# Designing a minibinder against HupF/C

How can a helical protein grip a surface of strands and loops where greasy side chains lie beside acidic ones and a histidine? Burying nonpolar groups pays, but any polar group buried with them needs a partner. This is the problem posed by the site on our target, the bacterial hydrogenase expression/formation protein HupF/C.

Target sequence: MCLAIPGRILELRDDRMALVDMGGITRRVSLDLLEGVGVGDWVTIHVGFAISRIDETEARQTLELLRQIADAMEDPALAGLPVDEPSQAPESRGGPRALR

Starting binder, 94 residues: HSNHLSPAEIIAFIGQARTVISIAIQLIRKGKVDDEVIKKYVRRTFEEMDVENPDEYVEEVMEFVKEVADTGDYEEISEMAEEFIEKLIDKLLQ

Co-folded model of the target and the binder:
């Protein structure tokens, strides 16, 4: 399910914090639970913590699945699934469902 | 009993509890992360679910994961975790 979202580490910060790209959104994430991760590494994130390291292939497969779920949620037959983020989806700047 | 949780909210709680318990057990077994850091992660999980007393959940989870971390049988741990999560649900619905 979508309890842990993949992200790529962009920058390391003080106090074992990192900036992480989570599908186009940059978030501050704690690295307190992991060892040996750095810029360019992929991790899964839960409640603001990086909880495991994953390889790029797994991360991309997961992000693609999440993208497919998000697209299905915009289908009127699937609208109404409880999700906190859809009101500010990255597509807010696009035209009427411009294909990418 | 003062909360009227939907089935979806209960399902989300179960998923969050399973995730945090699984990760906490792994962290305890590896022994490379201080208990206080693990507690911070566990606490954040319950805080995000808006439970009444996050620290009660943290205390119970930490006690459970430390107790089972030395058990080598994966299937036994899985069964114990499911029973433990049922207790957490009972507390949530109390």
């Amino acid at each position: 399910m979508c309890l842990a979202i993949p992200g790529r580490i962009l920058e390391l910060r003080d106090d074992r914090m990192a900036l992480v790209d989570m599908g186009g959104i940059t978030r501050r994430v704690s690295l307190d639970l992991l060892e040996g991760v750095g810029v360019g590494d992929w991790v899964t994130i839960h409640v603001g913590f990086a909880i495991s390291r994953i390889d790029e292939t797994e991360a991309r497969q997961t992000l693609e699945l999440l993208r497919q779920i998000a697209d299905a949620m915009e289908d009127p037959a699937l609208a109404g699934l409880p999700v906190d983020e859809p009101s500010q989806a990255p597509e807010s700047r696009g035209g009427p469902r411009a294909l990418r | 009993h003062s909360n009227h949780l939907s089935p979806a909210e209960i399902i989300a709680f179960i998923g969050q509890a399973r995730t945090v318990i699984s990760i906490a057990i792994q962290l305890i077994r590896k022994g490379k992360v201080d208990d206080e850091v693990i507690k911070k992660y566990v606490r954040r999980t319950f805080e995000e679910m808006d439970v009444e007393n996050p620290d009660e959940y943290v205390e119970e989870v930490m006690e459970f994961v430390k107790e089972v971390a030395d058990t080598g049988d994966y299937e036994e741990i899985s069964e114990m975790a499911e029973e433990f999560i049922e207790k957490l649900i009972d507390k949530l619905l109390q």

Every structure and binding outcome here is a computational prediction, and none comes from an assay. Each round mutates the template, meaning the best design so far, and is judged against it. Mutated positions always belong to the binder.

## Round 1: K to R at position 40, R to Y at position 44

Problem: On binder helix 2, K40 rests on target F49, while R44 touches target V47 and F49 and hydrogen-bonds to the V47 backbone. Is the target predicted to be bound less tightly after these mutations?

Solution: Yes, less tightly, so the template stays. The pose shifts and R40 forms a salt bridge with target D32, but Y44 touches only F49. Losing V47 may be the cost, though the two mutations are not separated here.

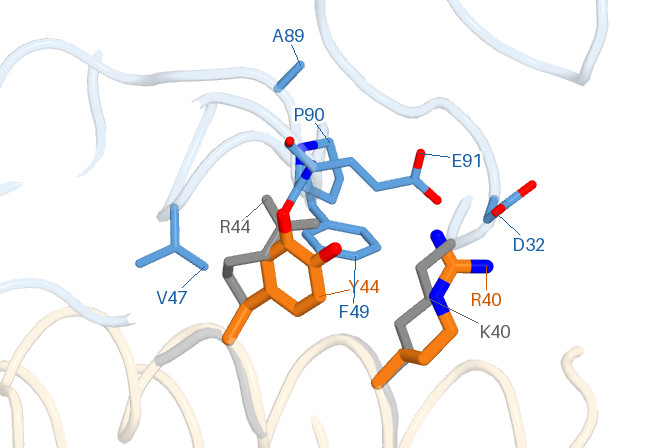
K to R at position 40 and R to Y at position 44 near target D32, V47 and F49, with the old binder laid onto the new pose (old side chains gray, new orange, target blue). In every panel, a dashed line is a polar contact in that particular model; the description keeps to bonds found in a majority of the models.

## Round 2: K to R at position 87

Problem: K87, on binder helix 4, has no lasting contact with the target. Does predicted binding survive this mutation intact?

Solution: Yes, essentially intact, and the template stays. R87 keeps the charge and likewise finds no steady partner.

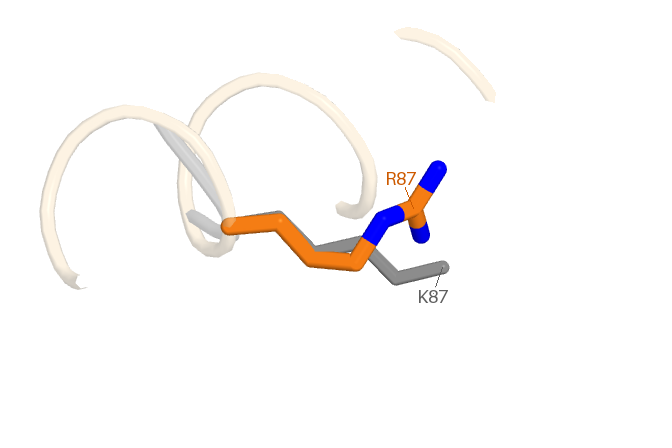
K to R at position 87, old binder laid onto the new pose, with no target residue close enough to draw.

## Round 3: Q to H at position 16, V to H at position 37

Problem: Q16, on binder helix 1, touches target L3 and hydrogen-bonds to target H46. V37, on helix 2, lies against target D32. What's the verdict on this pair?

Solution: Favourable: predicted binding improves, and this becomes the template. The pose shifts, yet both histidines keep their predecessors' partners. A polar ring may suit acidic D32 better than valine does, but neither mutation can be credited alone.

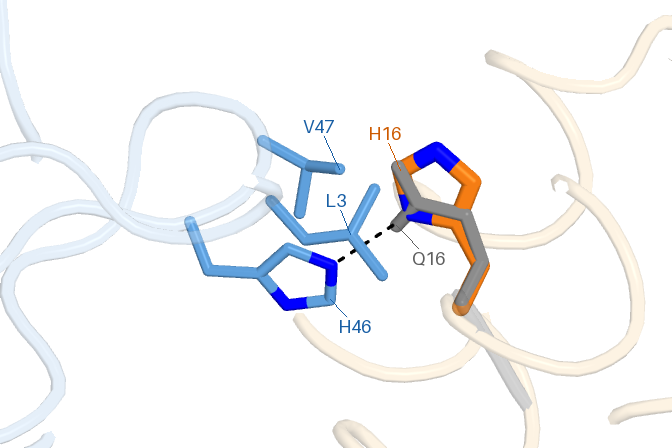
Q to H at position 16 near target L3, H46 and V47, with the old binder laid onto the new pose.

## Round 4: K to R at position 40

Problem: In the new template, K40 forms a salt bridge with target D32 and rests on target F49. Rate the mutation: helps, hurts, or neutral?

Solution: Neutral in the prediction, so K40 stays. R40 only grazes both residues, so perhaps nearby positive charge matters more than exact contact. This also casts suspicion on Y44 in round 1, although the template differed.

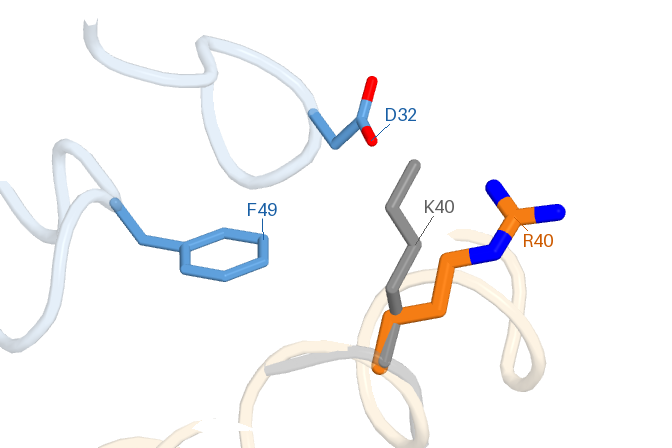
K to R at position 40, beside target D32 and F49.

## Round 5: H to D at position 16

Problem: Binder H16 touches target L3 and hydrogen-bonds to target H46. Suppose aspartate replaced it. Would the design be predicted to bind more poorly?

Solution: Yes, more poorly, so H16 stays. The pose shifts, and D16 instead touches target C2 and hydrogen-bonds to its backbone. A short, charged side chain probably cannot serve both L3 and H46.

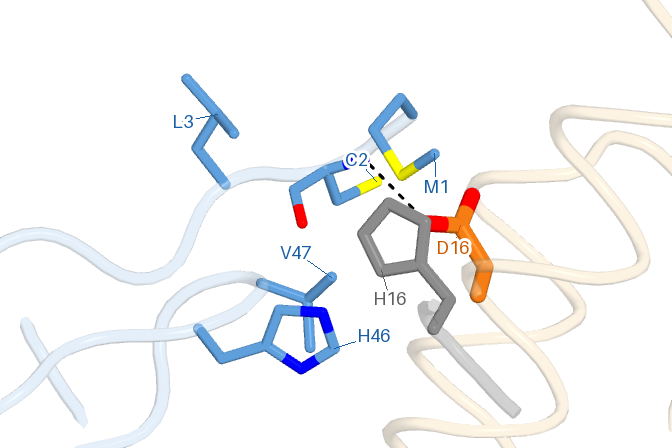
H to D at position 16, near target C2, L3 and H46.

## Round 6: H to R at position 16, H to Q at position 37

Problem: Binder H16 contacts target L3 and H46, and binder H37 lies against target D32. True or false: these mutations would boost predicted affinity.

Solution: False; it falls sharply, and both histidines stay. The model cannot place this binder reliably, so no contacts explain the loss. Arginine may be too long for position 16, but Q37 could also be responsible.

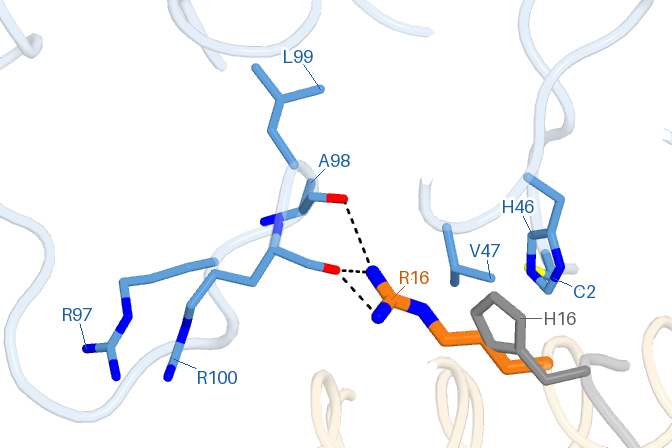
H to R at position 16, with target C2, H46 and V47.

## Round 7: L to A at position 27, Y to F at position 41

Problem: L27, on binder helix 1, touches target L33. Y41, on helix 2, nestles among target L33, H46, V47, F49 and I51 and hydrogen-bonds to H46. Is the target predicted to be bound less tightly after these mutations?

Solution: Yes, far less tightly, and the template stands. No trustworthy pose emerges. Alanine removes nonpolar bulk and phenylalanine lacks tyrosine's hydrogen-bonding hydroxyl; either loss could matter.

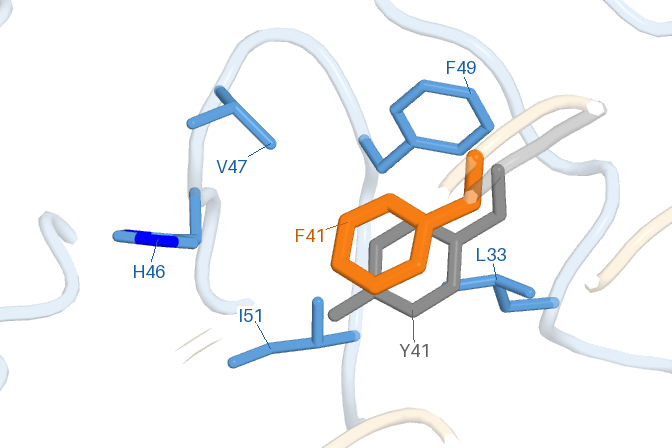
Y to F at position 41, with target L33, H46, V47, F49 and I51.

## Round 8: K to I at position 40, E to W at position 48

Problem: Binder K40 pairs with target D32 and touches F49, while E48, also on helix 2, lies against target V47. Does predicted binding survive these mutations intact?

Solution: No, it weakens greatly, so neither is kept. In a shifted pose, I40 loses the salt bridge and only brushes F49, while W48 still touches V47. The lost charge or the added bulk may be responsible.

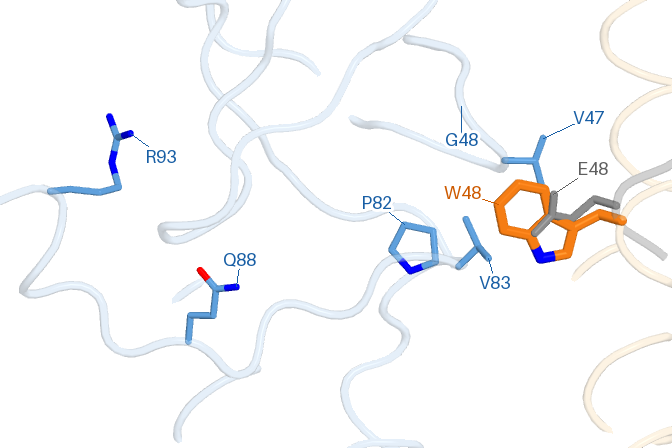
E to W at position 48, near target V47 and G48.

## Round 9: D to E at position 50

Problem: D50 sits in a binder loop with no steady target partner. What's the verdict on lengthening it?

Solution: Neutral. Predicted binding is about unchanged, and D50 stays. E50 carries the same charge and makes no lasting contact either.

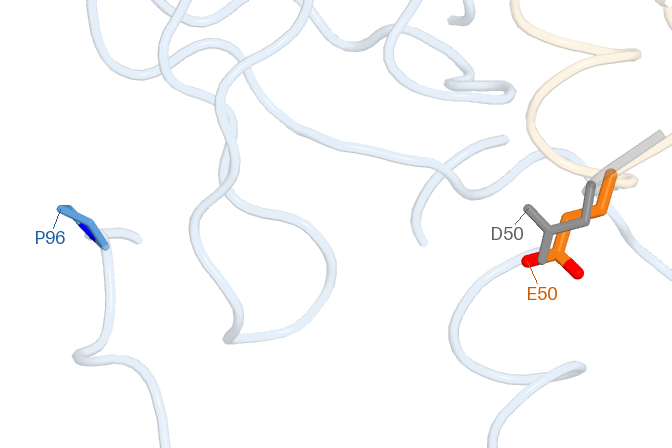
D to E at position 50, with target P96.

## Round 10: K to Y at position 40, T to S at position 45

Problem: Binder K40 engages target D32 and F49, and T45, on the same helix, touches target H46. Rate the pair: helps, hurts, or neutral?

Solution: It hurts predicted binding badly and is discarded. The binder's placement is too uncertain to read contacts. One mutation removes a charge and the other a methyl group, and this round cannot divide the blame.

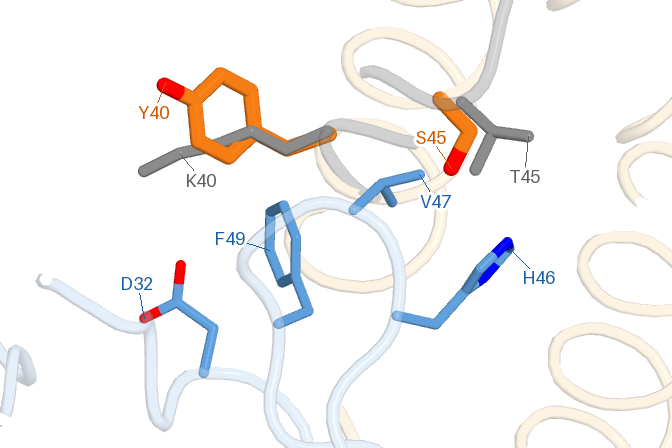
K to Y at position 40 and T to S at position 45, laid onto the earlier pose near target D32, H46 and F49.

## Round 11: K to Y at position 40

Problem: Suppose only K40, the partner of target D32 and F49, were mutated. Would the design be predicted to bind more poorly?

Solution: Yes, much more poorly, so K40 stays. Y40 touches F49 but has no salt bridge. As the pose shifts, binder R44 loses target V47 and binder K32 gains target E35. This mutation could alone account for round 10. Since arginine is tolerated, position 40 probably needs a flexible, positive side chain.

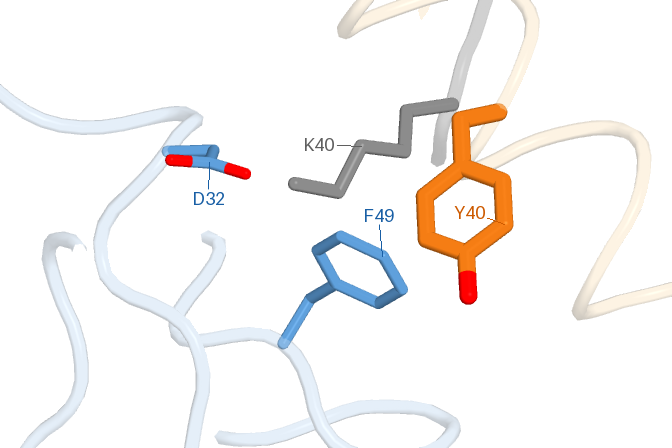
K to Y at position 40, beside target D32 and F49.

## Round 12: V to L at position 33, E to K at position 47

Problem: V33, in a binder loop, touches target L33, while E47, on binder helix 2, has no steady target contact. True or false: these mutations would boost predicted affinity.

Solution: False; it drops steeply, and the template stays. The pose shifts, but the new leucine still touches target L33 and K47 remains unpartnered. The contacts do not explain this loss.

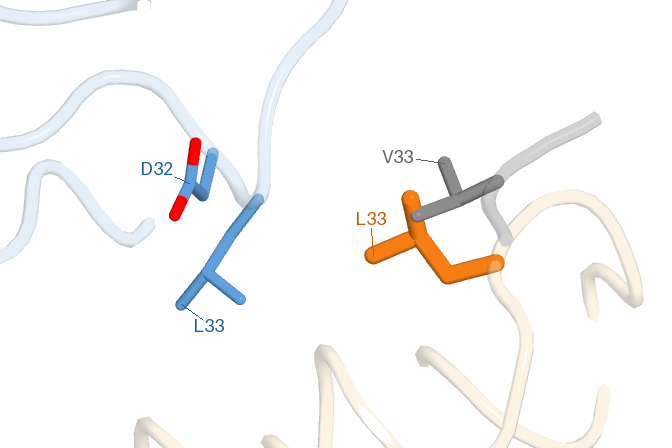
V to L at position 33, beside target D32 and L33.

## Round 13: H to N at position 37, Y to Q at position 41

Problem: Binder H37 lies against target D32, and binder Y41 reaches target H46 and the nonpolar patch around it. Is the target predicted to be bound less tightly after these mutations?

Solution: Yes, far less tightly, so neither is kept. No dependable pose is found. Glutamine can hydrogen-bond but probably cannot fill tyrosine's space, though N37 may contribute too.

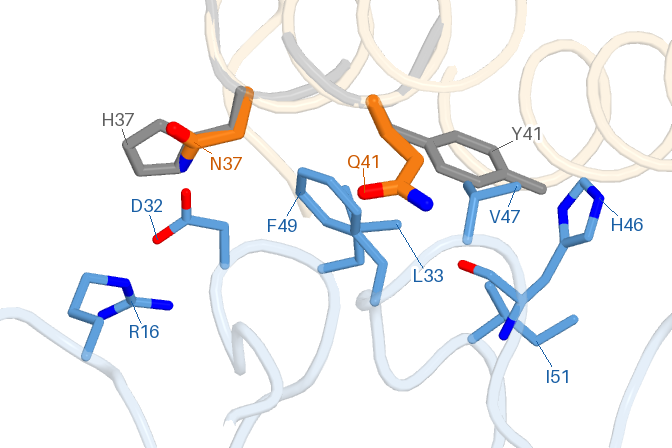
H to N at position 37 and Y to Q at position 41, laid onto the earlier pose near target D32, L33, H46 and F49.

## Round 14: T to I at position 19

Problem: T19, on binder helix 1, touches target H46. Does predicted binding survive this mutation intact?

Solution: Yes, and it improves, making this the template. I19 keeps H46 and also reaches target L3. Isoleucine is branched like threonine but larger and wholly nonpolar, so it probably buries more of that leucine.

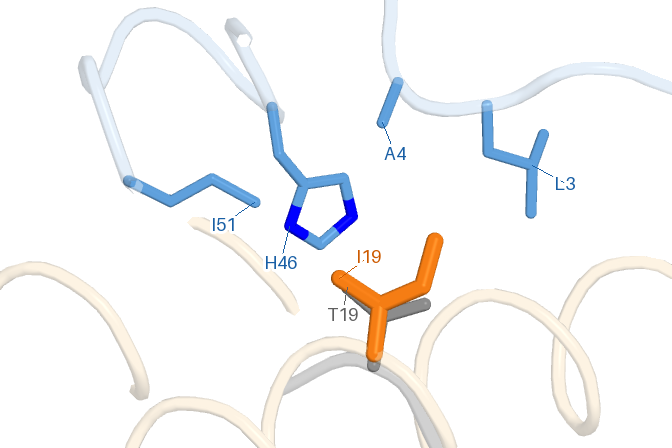
T to I at position 19, near target L3, A4, H46 and I51.

## Round 15: L to K at position 27, R to Y at position 44

Problem: Binder L27 touches target L33, and binder R44 lies across target V47 and F49. What's the verdict on this pair?

Solution: Unfavourable, with much weaker predicted binding, so the template stands. Both retain their partners, and K27 even adds hydrogen bonds to the backbone of target L33 and I51. Burying a charge among nonpolar residues may outweigh those bonds, but Y44 also remains suspect.

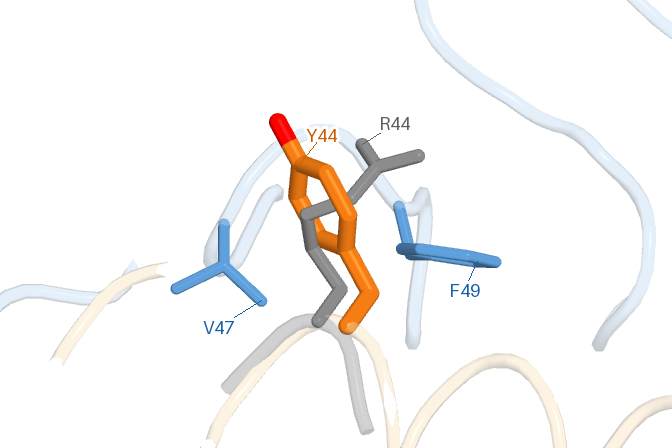
R to Y at position 44, beside target V47 and F49.

## Round 16: A to E at position 12, K to R at position 40

Problem: A12, on binder helix 1, just brushes target L3, while K40 engages target D32 and F49. Rate the pair: helps, hurts, or neutral?

Solution: Neutral in the prediction, and the template stays. E12 remains peripheral, and R40 keeps the salt bridge without the F49 contact. Preserving the positive charge again seems sufficient.

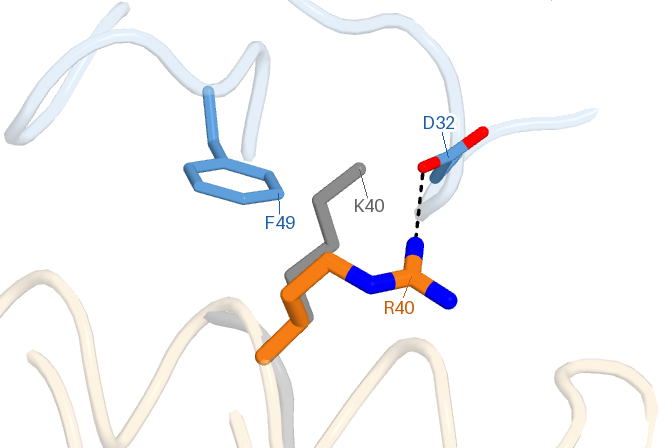
K to R at position 40, beside target D32 and F49.

## Round 17: V to A at position 33, E to P at position 48

Problem: Binder V33 touches target L33, and binder E48 touches target V47. Suppose both mutations were present. Would the design be predicted to bind more poorly?

Solution: Yes, far more poorly, so both are dropped. The model settles on no convincing pose. Alanine could leave a gap and proline could distort helix 2, but their effects are not separated.

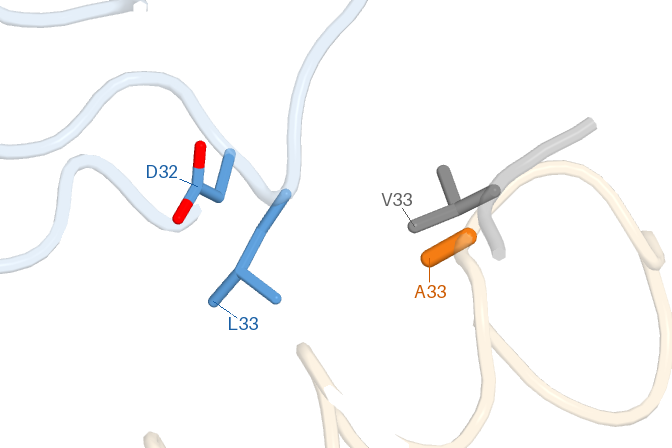
V to A at position 33, with target D32 and L33.

## Round 18: V to A at position 20

Problem: V20, on binder helix 1, only grazes target H46. True or false: this mutation would boost predicted affinity.

Solution: False; it stays about level, and V20 remains. A20 grazes H46 too, so the lost methyl groups probably add little to the interface.

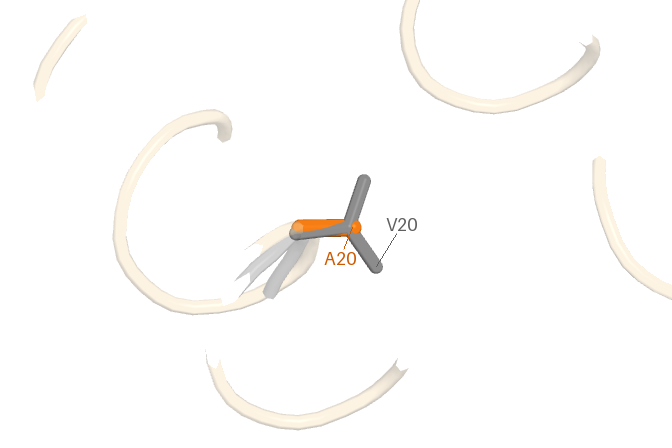
V to A at position 20, old binder laid onto the new pose, with no target residue close enough to draw.

## The resulting design

The best design overall comes from round 14 and carries Q to H at position 16, T to I at position 19 and V to H at position 37. It is predicted to bind far better than the starting binder, with a confidently modelled interface in which H37 also hydrogen-bonds to the backbone of target D32.

Final sequence: HSNHLSPAEIIAFIGHARIVISIAIQLIRKGKVDDEHIKKYVRRTFEEMDVENPDEYVEEVMEFVKEVADTGDYEEISEMAEEFIEKLIDKLLQ

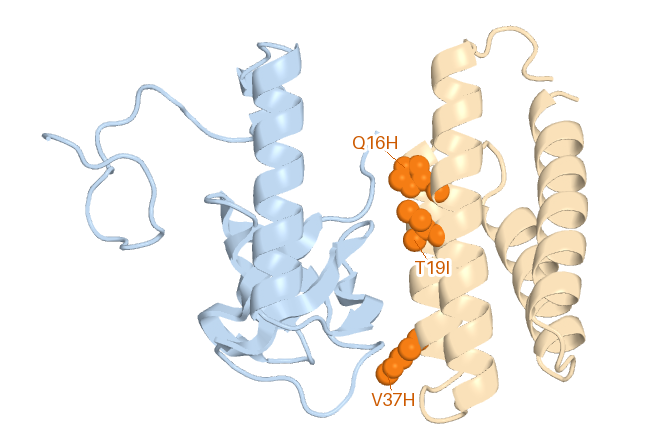
The whole final complex, with the target pale blue, the binder pale orange and the side chains that differ from the start as orange spheres.

## What this target wants

The predictions favor a nonpolar centre with well-placed polar partners. Binder Y41 makes the broadest contact, spanning target L33, V47, F49 and I51 while hydrogen-bonding to H46. Nonpolar binder residues surround it: I19 on target L3 and H46, I23 on I51, and L27 and V33 on L33. Binder R44 and E48 flank target V47, and binder K32 meets target E35.

The models also favor histidines at positions 16 and 37, gained together, and lysine or arginine at position 40 beside target D32. They argue most directly against aspartate at 16 and tyrosine at 40. Every variant altering 27, 33, 41, 44 or 48 also fares worse, but always alongside a second mutation, so keeping those residues is a precaution. Modest changes at the peripheral positions 12, 20, 50 and 87 make little predicted difference.